Engineer: Which surface of the target does this 76-residue minibinder cover? The target is the PTS system lactose-specific EIIA component from Bacillota.

Target sequence: MTKDEITMLGFEIVAYAGEARSKLIEALEAAKKGDYDKAETLCQSANQSILEAHKAQTSLLQEEATGSDIAFSVTLMHGQDHLMTTLLLQDMMKHLIELYKRG

Starting binder: NEVASALRVLIRALKLFIKIVRRAGKSAKYTLIEGRITSRAYLEALKAQVSGDEEEVEALEEAEELFEELVELANQ

The two are predicted to dock like this:
């Protein structure tokens, strides 16, 4: 893959990880107000955004696995940071929503 | 032309950011925040490298128009 292609994958990860994080935060806001059905719907929607971000990551792993060198891109690294922190938030969502349910 | 090519990548990225923000509104807050920060840094760096070549100037103008559109969405 060229550096331009890798950088575009980084932008894609930023875009979709950003969308996922936004939905997860909105889900917590809904849970805070007691709207747990909306919170669950937003979590499910965030999963689709995360899958889009993961496509870019999977492409890079496949490229690396075939012996290709991957050019360094700060944009890719920034996107990966957003994806990883968003995945952590996703893993915590059930715990956080349960806390809101208890009051 | 490396500068023009990089600007065309930025154009594609800006179009994606705008599409997501228009589609998702409130549910794209972090796409909007991060898209603006990253795009501005990229645009400023590439603008400094534009040499007056026609392809570079045309790509820069399009990227600037798209960036302004993204900024307008942030003000809504």
């Amino acid at each position: 893959m060229t550096k331009d292609e890798i950088t575009m994958l980084g932008f894609e990860i930023v875009a979709y990880a950003g969308e996922a994080r936004s939905k997860l935060i909105e889900a917590l806001e809904a849970a805070k107000k007691g709207d747990y059905d909306k919170a669950e719907t937003l979590c499910q929607s965030a999963n689709q955004s995360i899958l889009e971000a993961h496509k870019a990551q999977t492409s890079l792993l496949q490229e690396e696995a075939t012996g290709s060198d991957i050019a360094f891109s700060v944009t890719l690294m920034h996107g990966q940071d957003h994806l990883m922190t968003t995945l952590l938030l996703q893993d915590m969502m059930k715990h956080l929503i349960e806390l809101y349910k208890r009051g | 032309n490396e500068v023009a090519s990089a600007l065309r990548v930025l154009i594609r990225a800006l179009k994606l950011f705008i599409k997501i923000v228009r589609r998702a509104g409130k549910s794209a807050k972090y796409t909007l925040i991060e898209g603006r920060i990253t795009s501005r840094a990229y645009l400023e760096a590439l603008k400094a490298q534009v040499s007056g070549d026609e392809e570079e100037v045309e790509a820069l103008e399009e990227a600037e128009e798209l960036f302004e559109e993204l900024v307008e969405l942030a003000n809504q």

Analyst: It covers a helical face running from target Asp4 to Glu26, with His78 and His82 alongside, using its first two helices and the loop between them. All structures and outcomes here are computed predictions, so real binding may differ.

Engineer: Does binding get better or worse with the binder substitutions p.Arg12Asn, p.Arg23Ile and p.Thr31Ala?

Analyst: Far worse, by prediction, with no reliable bound arrangement. In the starting binder, Arg12 touches target Met8, Arg23 forms a salt bridge with target Glu19, and Thr31 hydrogen-bonds to the target backbone. Losing the charge or hydroxyl may matter, but neither is isolated.

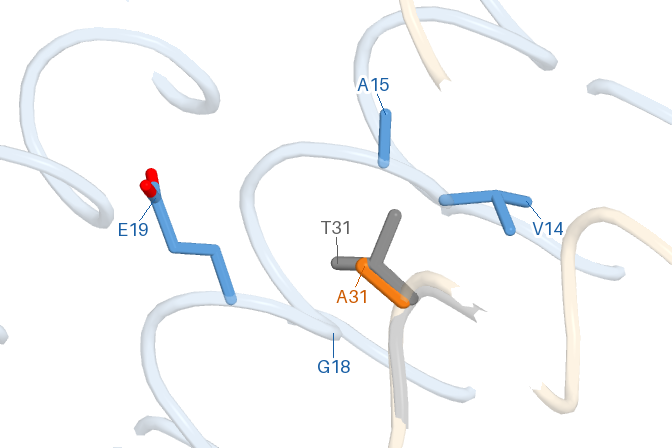
Binder p.Thr31Ala is shown with the old side chain gray, the new one orange, and target Val14, Ala15, Gly18 and Glu19 blue. Here and below, any dashes link polar atoms that lie close in one sampled model; only those that persist from model to model count as bonds in the text.

Engineer: What consequence do p.Val9Met and p.Glu34Gln have?

Analyst: Essentially none for predicted binding. Binder Met9 keeps valine's contacts and adds target Thr7, while binder Leu10 gains target Phe11. Binder Gln34 still hydrogen-bonds to both target histidines, suggesting that a neutral amide can replace the carboxylate.

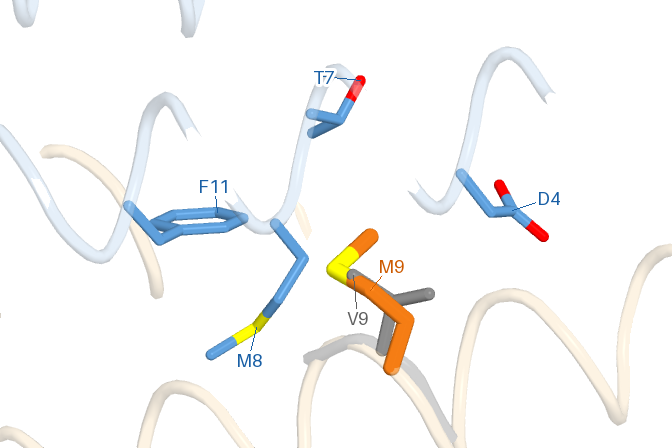
Binder p.Val9Met is shown with target Asp4, Thr7, Met8 and Phe11.

Engineer: Characterise the outcome of p.Thr31Ile, p.Ala48Glu and p.Val57Lys.

Analyst: Impaired binding is predicted. Binder Ile31 lies against target Gly18 and Glu19 but lacks threonine's hydrogen bonds to the backbone of target Ala15 and Glu19. Nearby loop contacts also shift. Binder positions 48 and 57 make no lasting target contact, though they could contribute indirectly.

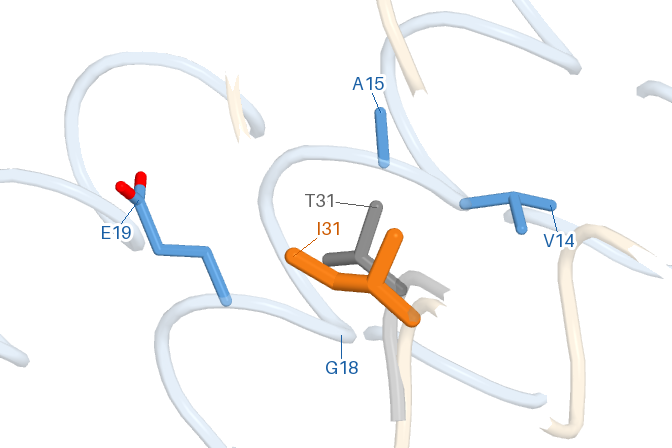
Binder p.Thr31Ile is shown with target Ala15, Gly18 and Glu19.

Engineer: What's the outcome of p.Val9Met with p.Phe17Tyr?

Analyst: A reduction in modelled binding. Binder Tyr17 gains a hydrogen bond to the backbone of target Phe11 but loses target Val14, and binder position 9 loses target Asp4. Since Met9 is tolerated in an earlier variant, the added hydroxyl in a nonpolar patch is the likelier cause.

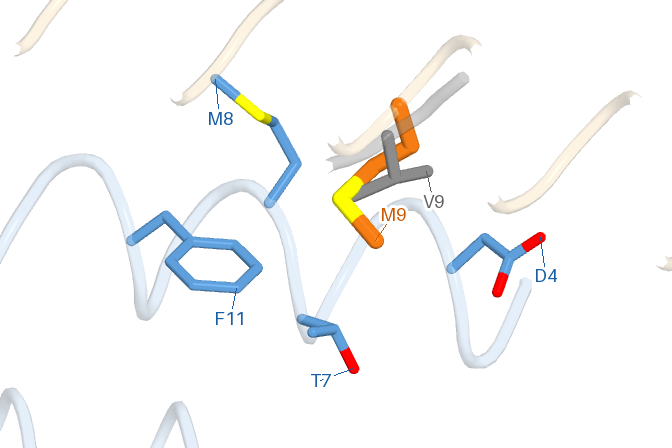
Binder p.Val9Met is shown with target Asp4, Met8 and Phe11.

Engineer: Could you say whether p.Tyr30Asn with p.Tyr42Ser is favourable?

Analyst: No, it is predicted to be strongly unfavourable, and the binder's placement becomes uncertain. Binder Tyr30 normally covers target Gly18, Arg21, Ser22 and Ile25, while binder Tyr42 meets target Thr7 and Phe11. Small polar replacements probably cover too little surface.

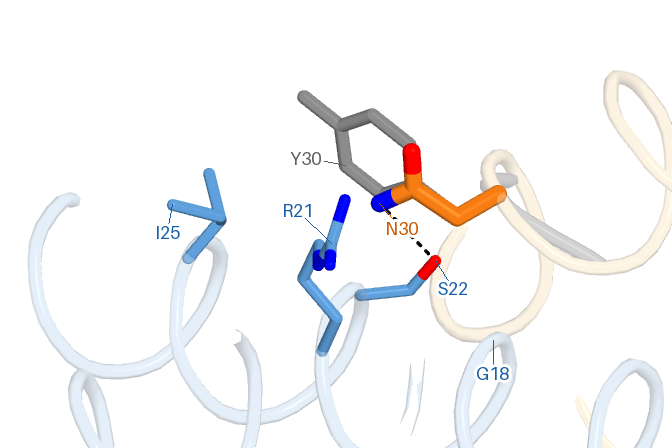
Binder p.Tyr30Asn is shown with target Gly18, Arg21, Ser22 and Ile25.

Engineer: Does binding get worse or better with p.Val9Lys, p.Glu34Thr and p.Tyr42Gln?

Analyst: Much worse, the prediction says, with no dependable complex to inspect. Binder Lys9 would bring charge beside target Met8 and Phe11, and binder Thr34 may be too short to reach the target histidines. Binder position 42 also loses its ring.

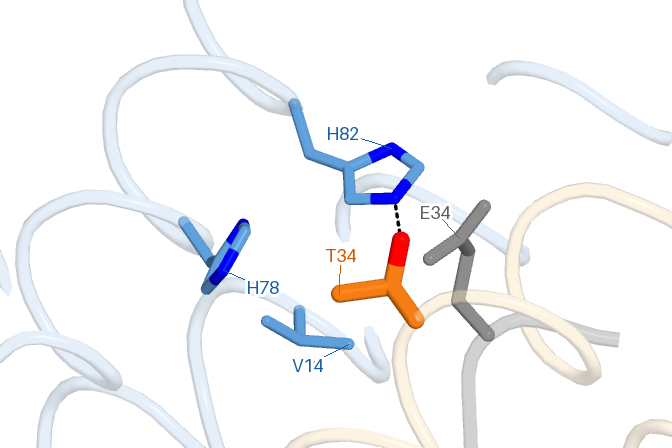
Binder p.Glu34Thr is shown with target Val14, His78 and His82.

Engineer: What do p.Ser27Ala and p.Ala74Gly do to binding?

Analyst: It is expected to weaken. Binder Ser27, in the loop, hydrogen-bonds to target Glu26 and touches target Lys23, whereas alanine only grazes them. Binder Gly74 lies outside the interface but could loosen the third helix.

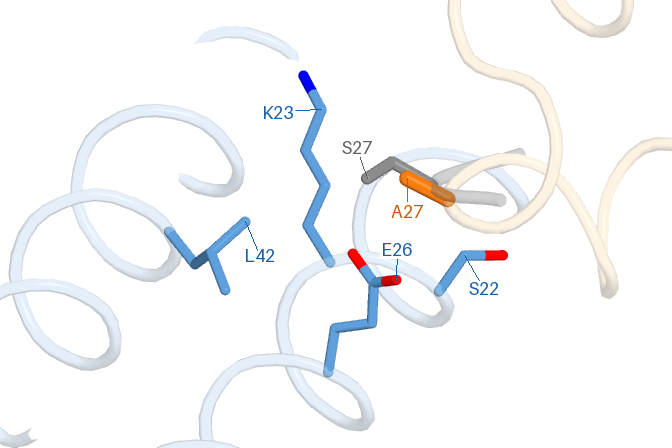
Binder p.Ser27Ala is shown with target Ser22, Lys23 and Glu26.

Engineer: Characterise the variant with p.Tyr30Phe and p.Thr38Gln.

Analyst: Predicted binding is about unchanged. Binder Phe30 keeps all of tyrosine's contacts, so the hydroxyl looks dispensable. Binder position 38 trades contact with target Phe11 for packing and a hydrogen bond at target His78.

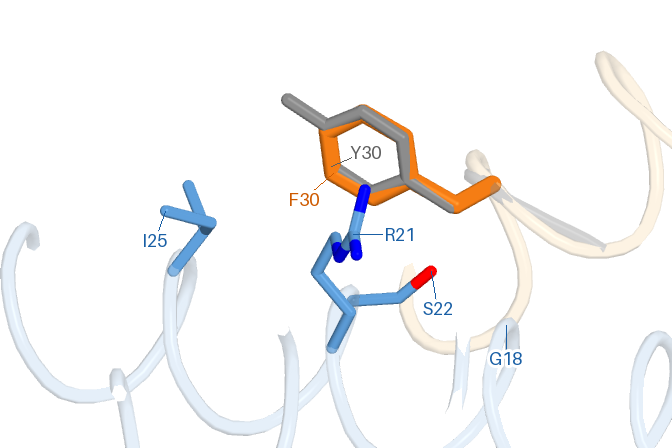
Binder p.Tyr30Phe is shown with target Gly18, Arg21, Ser22 and Ile25.

Engineer: What's the outcome of p.Arg12Tyr, p.Glu34Arg and p.Tyr42Phe?

Analyst: A large predicted reduction, leaving no trustworthy binding geometry. Binder Arg34 puts a long cation where glutamate accepts hydrogen bonds from target His78 and His82. That is a plausible cause, though the other substitutions may share the blame.

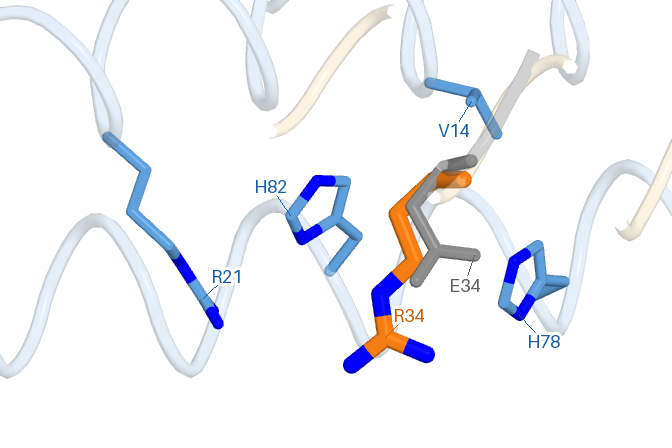
Binder p.Glu34Arg is shown with target Arg21, His78 and His82.

Engineer: Is p.Ala24Val with p.Ala28Ile a favourable change?

Analyst: No, highly unfavourable as modelled, and how the chains meet is unclear. Binder Ala24 just brushes target Glu19, as binder Ala28 does target Ser22. Branched nonpolar side chains might crowd this region or distort the helix ends flanking the loop.

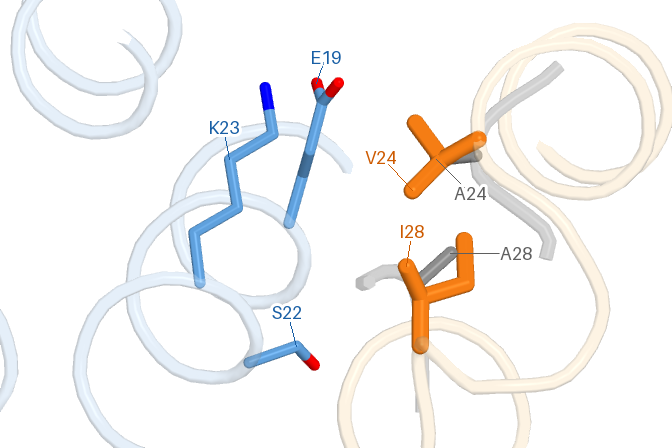
Binder p.Ala24Val and p.Ala28Ile are shown with target Glu19, Ser22 and Lys23.

Engineer: Can you tell me whether binding gets worse or better with p.Ala13Leu, p.Lys26Phe and p.Ala28Glu?

Analyst: Far worse in the prediction, which cannot place the binder reliably. Binder Ala13 fits against target Met8 and Phe11, where leucine may lack room. Binder Lys26 and Ala28 only skim the target, although this is another poor variant that enlarges position 28.

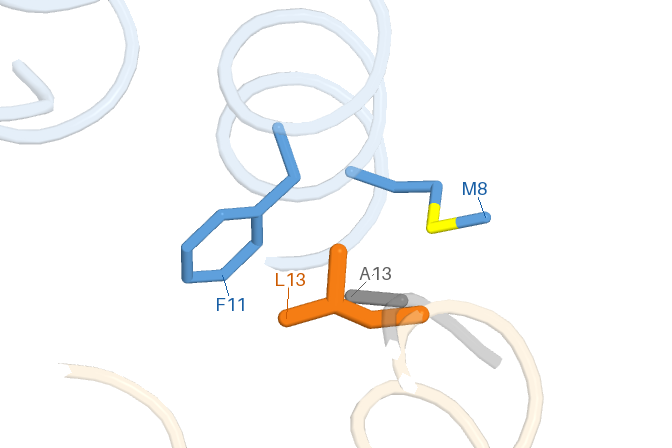
Binder p.Ala13Leu is shown with target Met8 and Phe11.

Engineer: What consequence do p.Ala6Arg and p.Ile20Met have?

Analyst: Computed binding becomes weaker. Binder position 6 hardly reaches target Asp4 either way. Binder Met20 keeps isoleucine's contacts with target Ala15, Tyr16 and Glu19, but binder Leu16 loses target Tyr16. Flexible methionine may support the neighbouring packing less well.

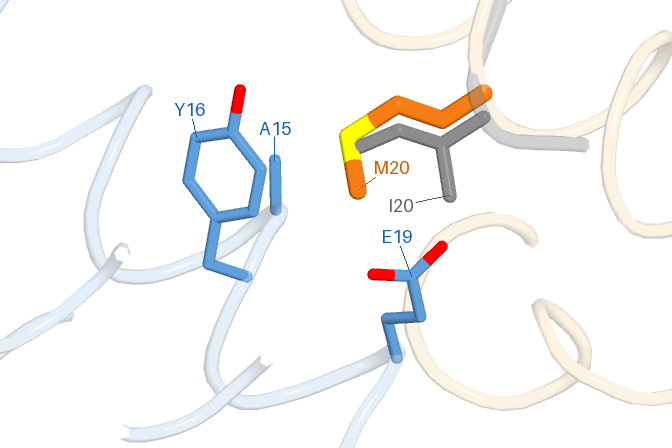
Binder p.Ile20Met is shown with target Ala15, Tyr16 and Glu19.

Engineer: Characterise the outcome of p.Ala24Asn, p.Thr31Val and p.Thr38Leu.

Analyst: Improved binding is predicted, so this variant replaces the starting design as the running best. Binder Asn24 gains a hydrogen bond to target Glu19, and binder Leu38 extends its position's packing from target Phe11 to Val14 and His78. Binder Val31 gives up threonine's hydrogen bonds and rests against target Gly18 and Glu19. The gains may outweigh that loss, but no substitution earns the credit alone.

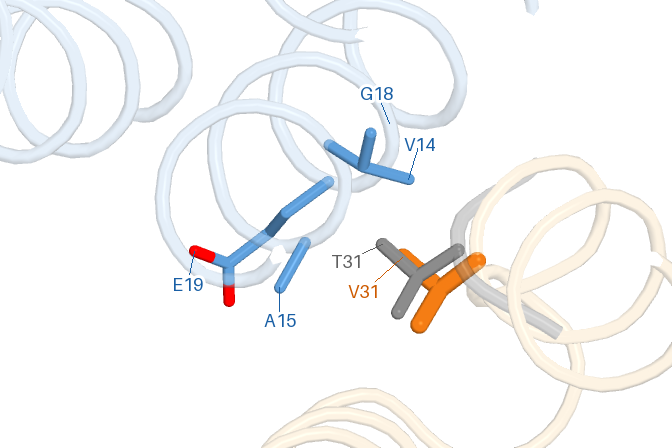
Binder p.Thr31Val is shown with target Ala15, Gly18 and Glu19.

Engineer: What's the outcome of adding p.Ser27Asn and p.Ala48Glu to that running best?

Analyst: No meaningful shift is predicted, so neither is kept. Binder Asn27 preserves the hydrogen bonds to target Ser22 and Glu26, with some added packing against the latter. Binder position 48 stays off the interface.

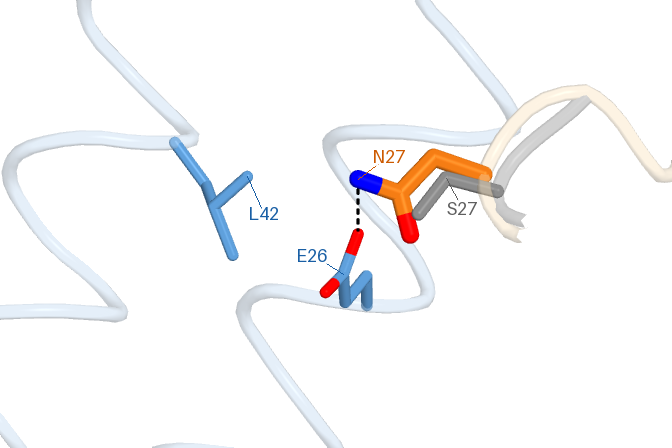
Binder p.Ser27Asn is shown with target Glu26 and Leu42.

Engineer: Could you say whether p.Tyr42Asn with p.Glu65Arg is favourable?

Analyst: Yes, favourable as modelled, and both join the running best. The contacts don't explain it. Binder Tyr42 lies against target Thr7 and Phe11 and by now hydrogen-bonds to target Thr75, whereas asparagine scarcely reaches Phe11. Binder position 65 has no persistent target contact before or after.

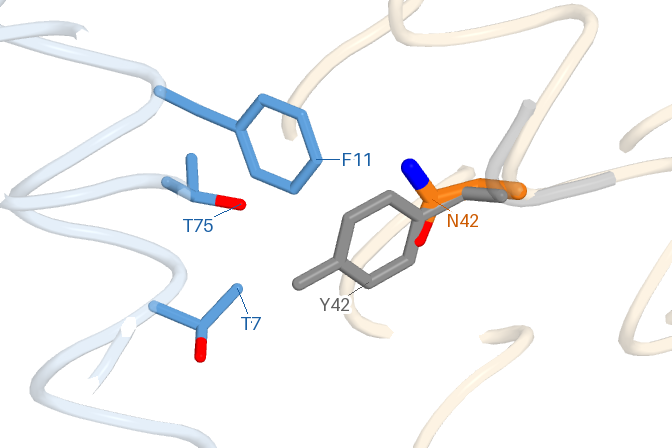
Binder p.Tyr42Asn is shown with target Thr7, Phe11 and Thr75.

Engineer: Does binding get better or worse with p.Phe17Trp and p.Tyr30Met?

Analyst: Much worse, by prediction. Binder Trp17 still meets target Phe11 and Ala15 and adds a hydrogen bond to the target backbone. Binder Met30, however, loses target Ile25 and the backbone hydrogen bond with target Ser22, leaving only glancing contacts. The missing ring probably matters, though tryptophan's bulk may too.

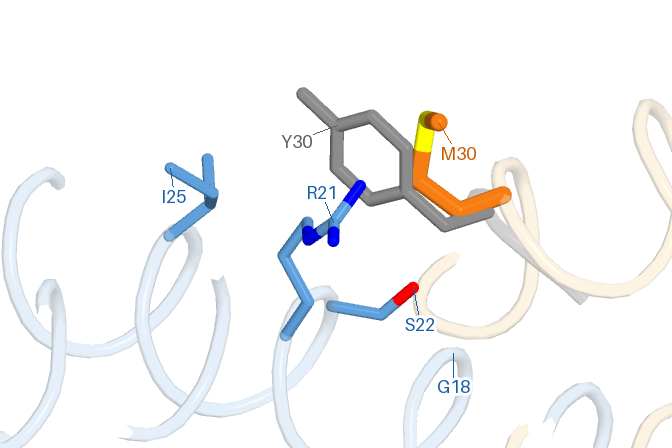
Binder p.Tyr30Met is shown with target Gly18, Arg21, Ser22 and Ile25.

Engineer: What do p.Ile37Arg and p.Ala41Ile do to binding?

Analyst: It is expected to strengthen, and both are carried forward. Neither original residue in the binder's second helix contacts the target steadily. Afterwards, binder Arg37 only grazes target His78 and binder Ile41 still has no stable partner on the target, so the contacts leave the gain unexplained.

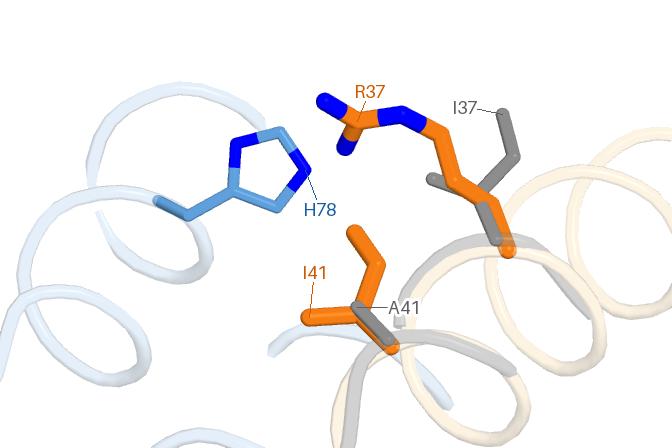
Binder p.Ile37Arg and p.Ala41Ile are shown with target His78.

Engineer: Which design is best overall?

Analyst: The one carrying p.Ala24Asn, p.Thr31Val, p.Ile37Arg, p.Thr38Leu, p.Ala41Ile, p.Tyr42Asn and p.Glu65Arg. Its predicted binding is far better than the starting design's, and its interface is modelled with confidence.

Final binder: NEVASALRVLIRALKLFIKIVRRNGKSAKYVLIEGRRLSRINLEALKAQVSGDEEEVEALEEAERLFEELVELANQ

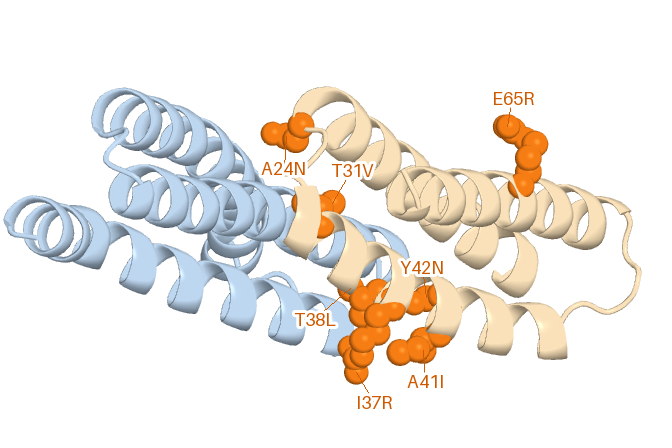
The final complex shows the target in pale blue and the binder in pale orange, with substituted side chains as orange spheres.

Engineer: What does this target want from a binder?

Analyst: The predictions favour nonpolar coverage of target Met8, Phe11, Val14, Ala15 and Tyr16. On the binder, that means valine or methionine at 9, a small Ala13, Leu16, Phe17, Ile20 and Leu38. They also favour tyrosine or phenylalanine at binder position 30, over target Gly18 and Ile25, with binder Val31 beside it.

Around that patch, they favour polar partners: binder Arg23 and Asn24 for target Glu19, serine or asparagine at binder 27 for target Glu26, and glutamate or glutamine at binder 34 for the target histidines. Binder Arg37, Ile41, Asn42 and Arg65 accompany gains without a clear interface role.

In the binder, the predictions discourage extra bulk at 13, 17 or 28, positive charge at 9 or 34, and losing the ring at 30. Every variant combines substitutions, so each of these preferences remains an inference.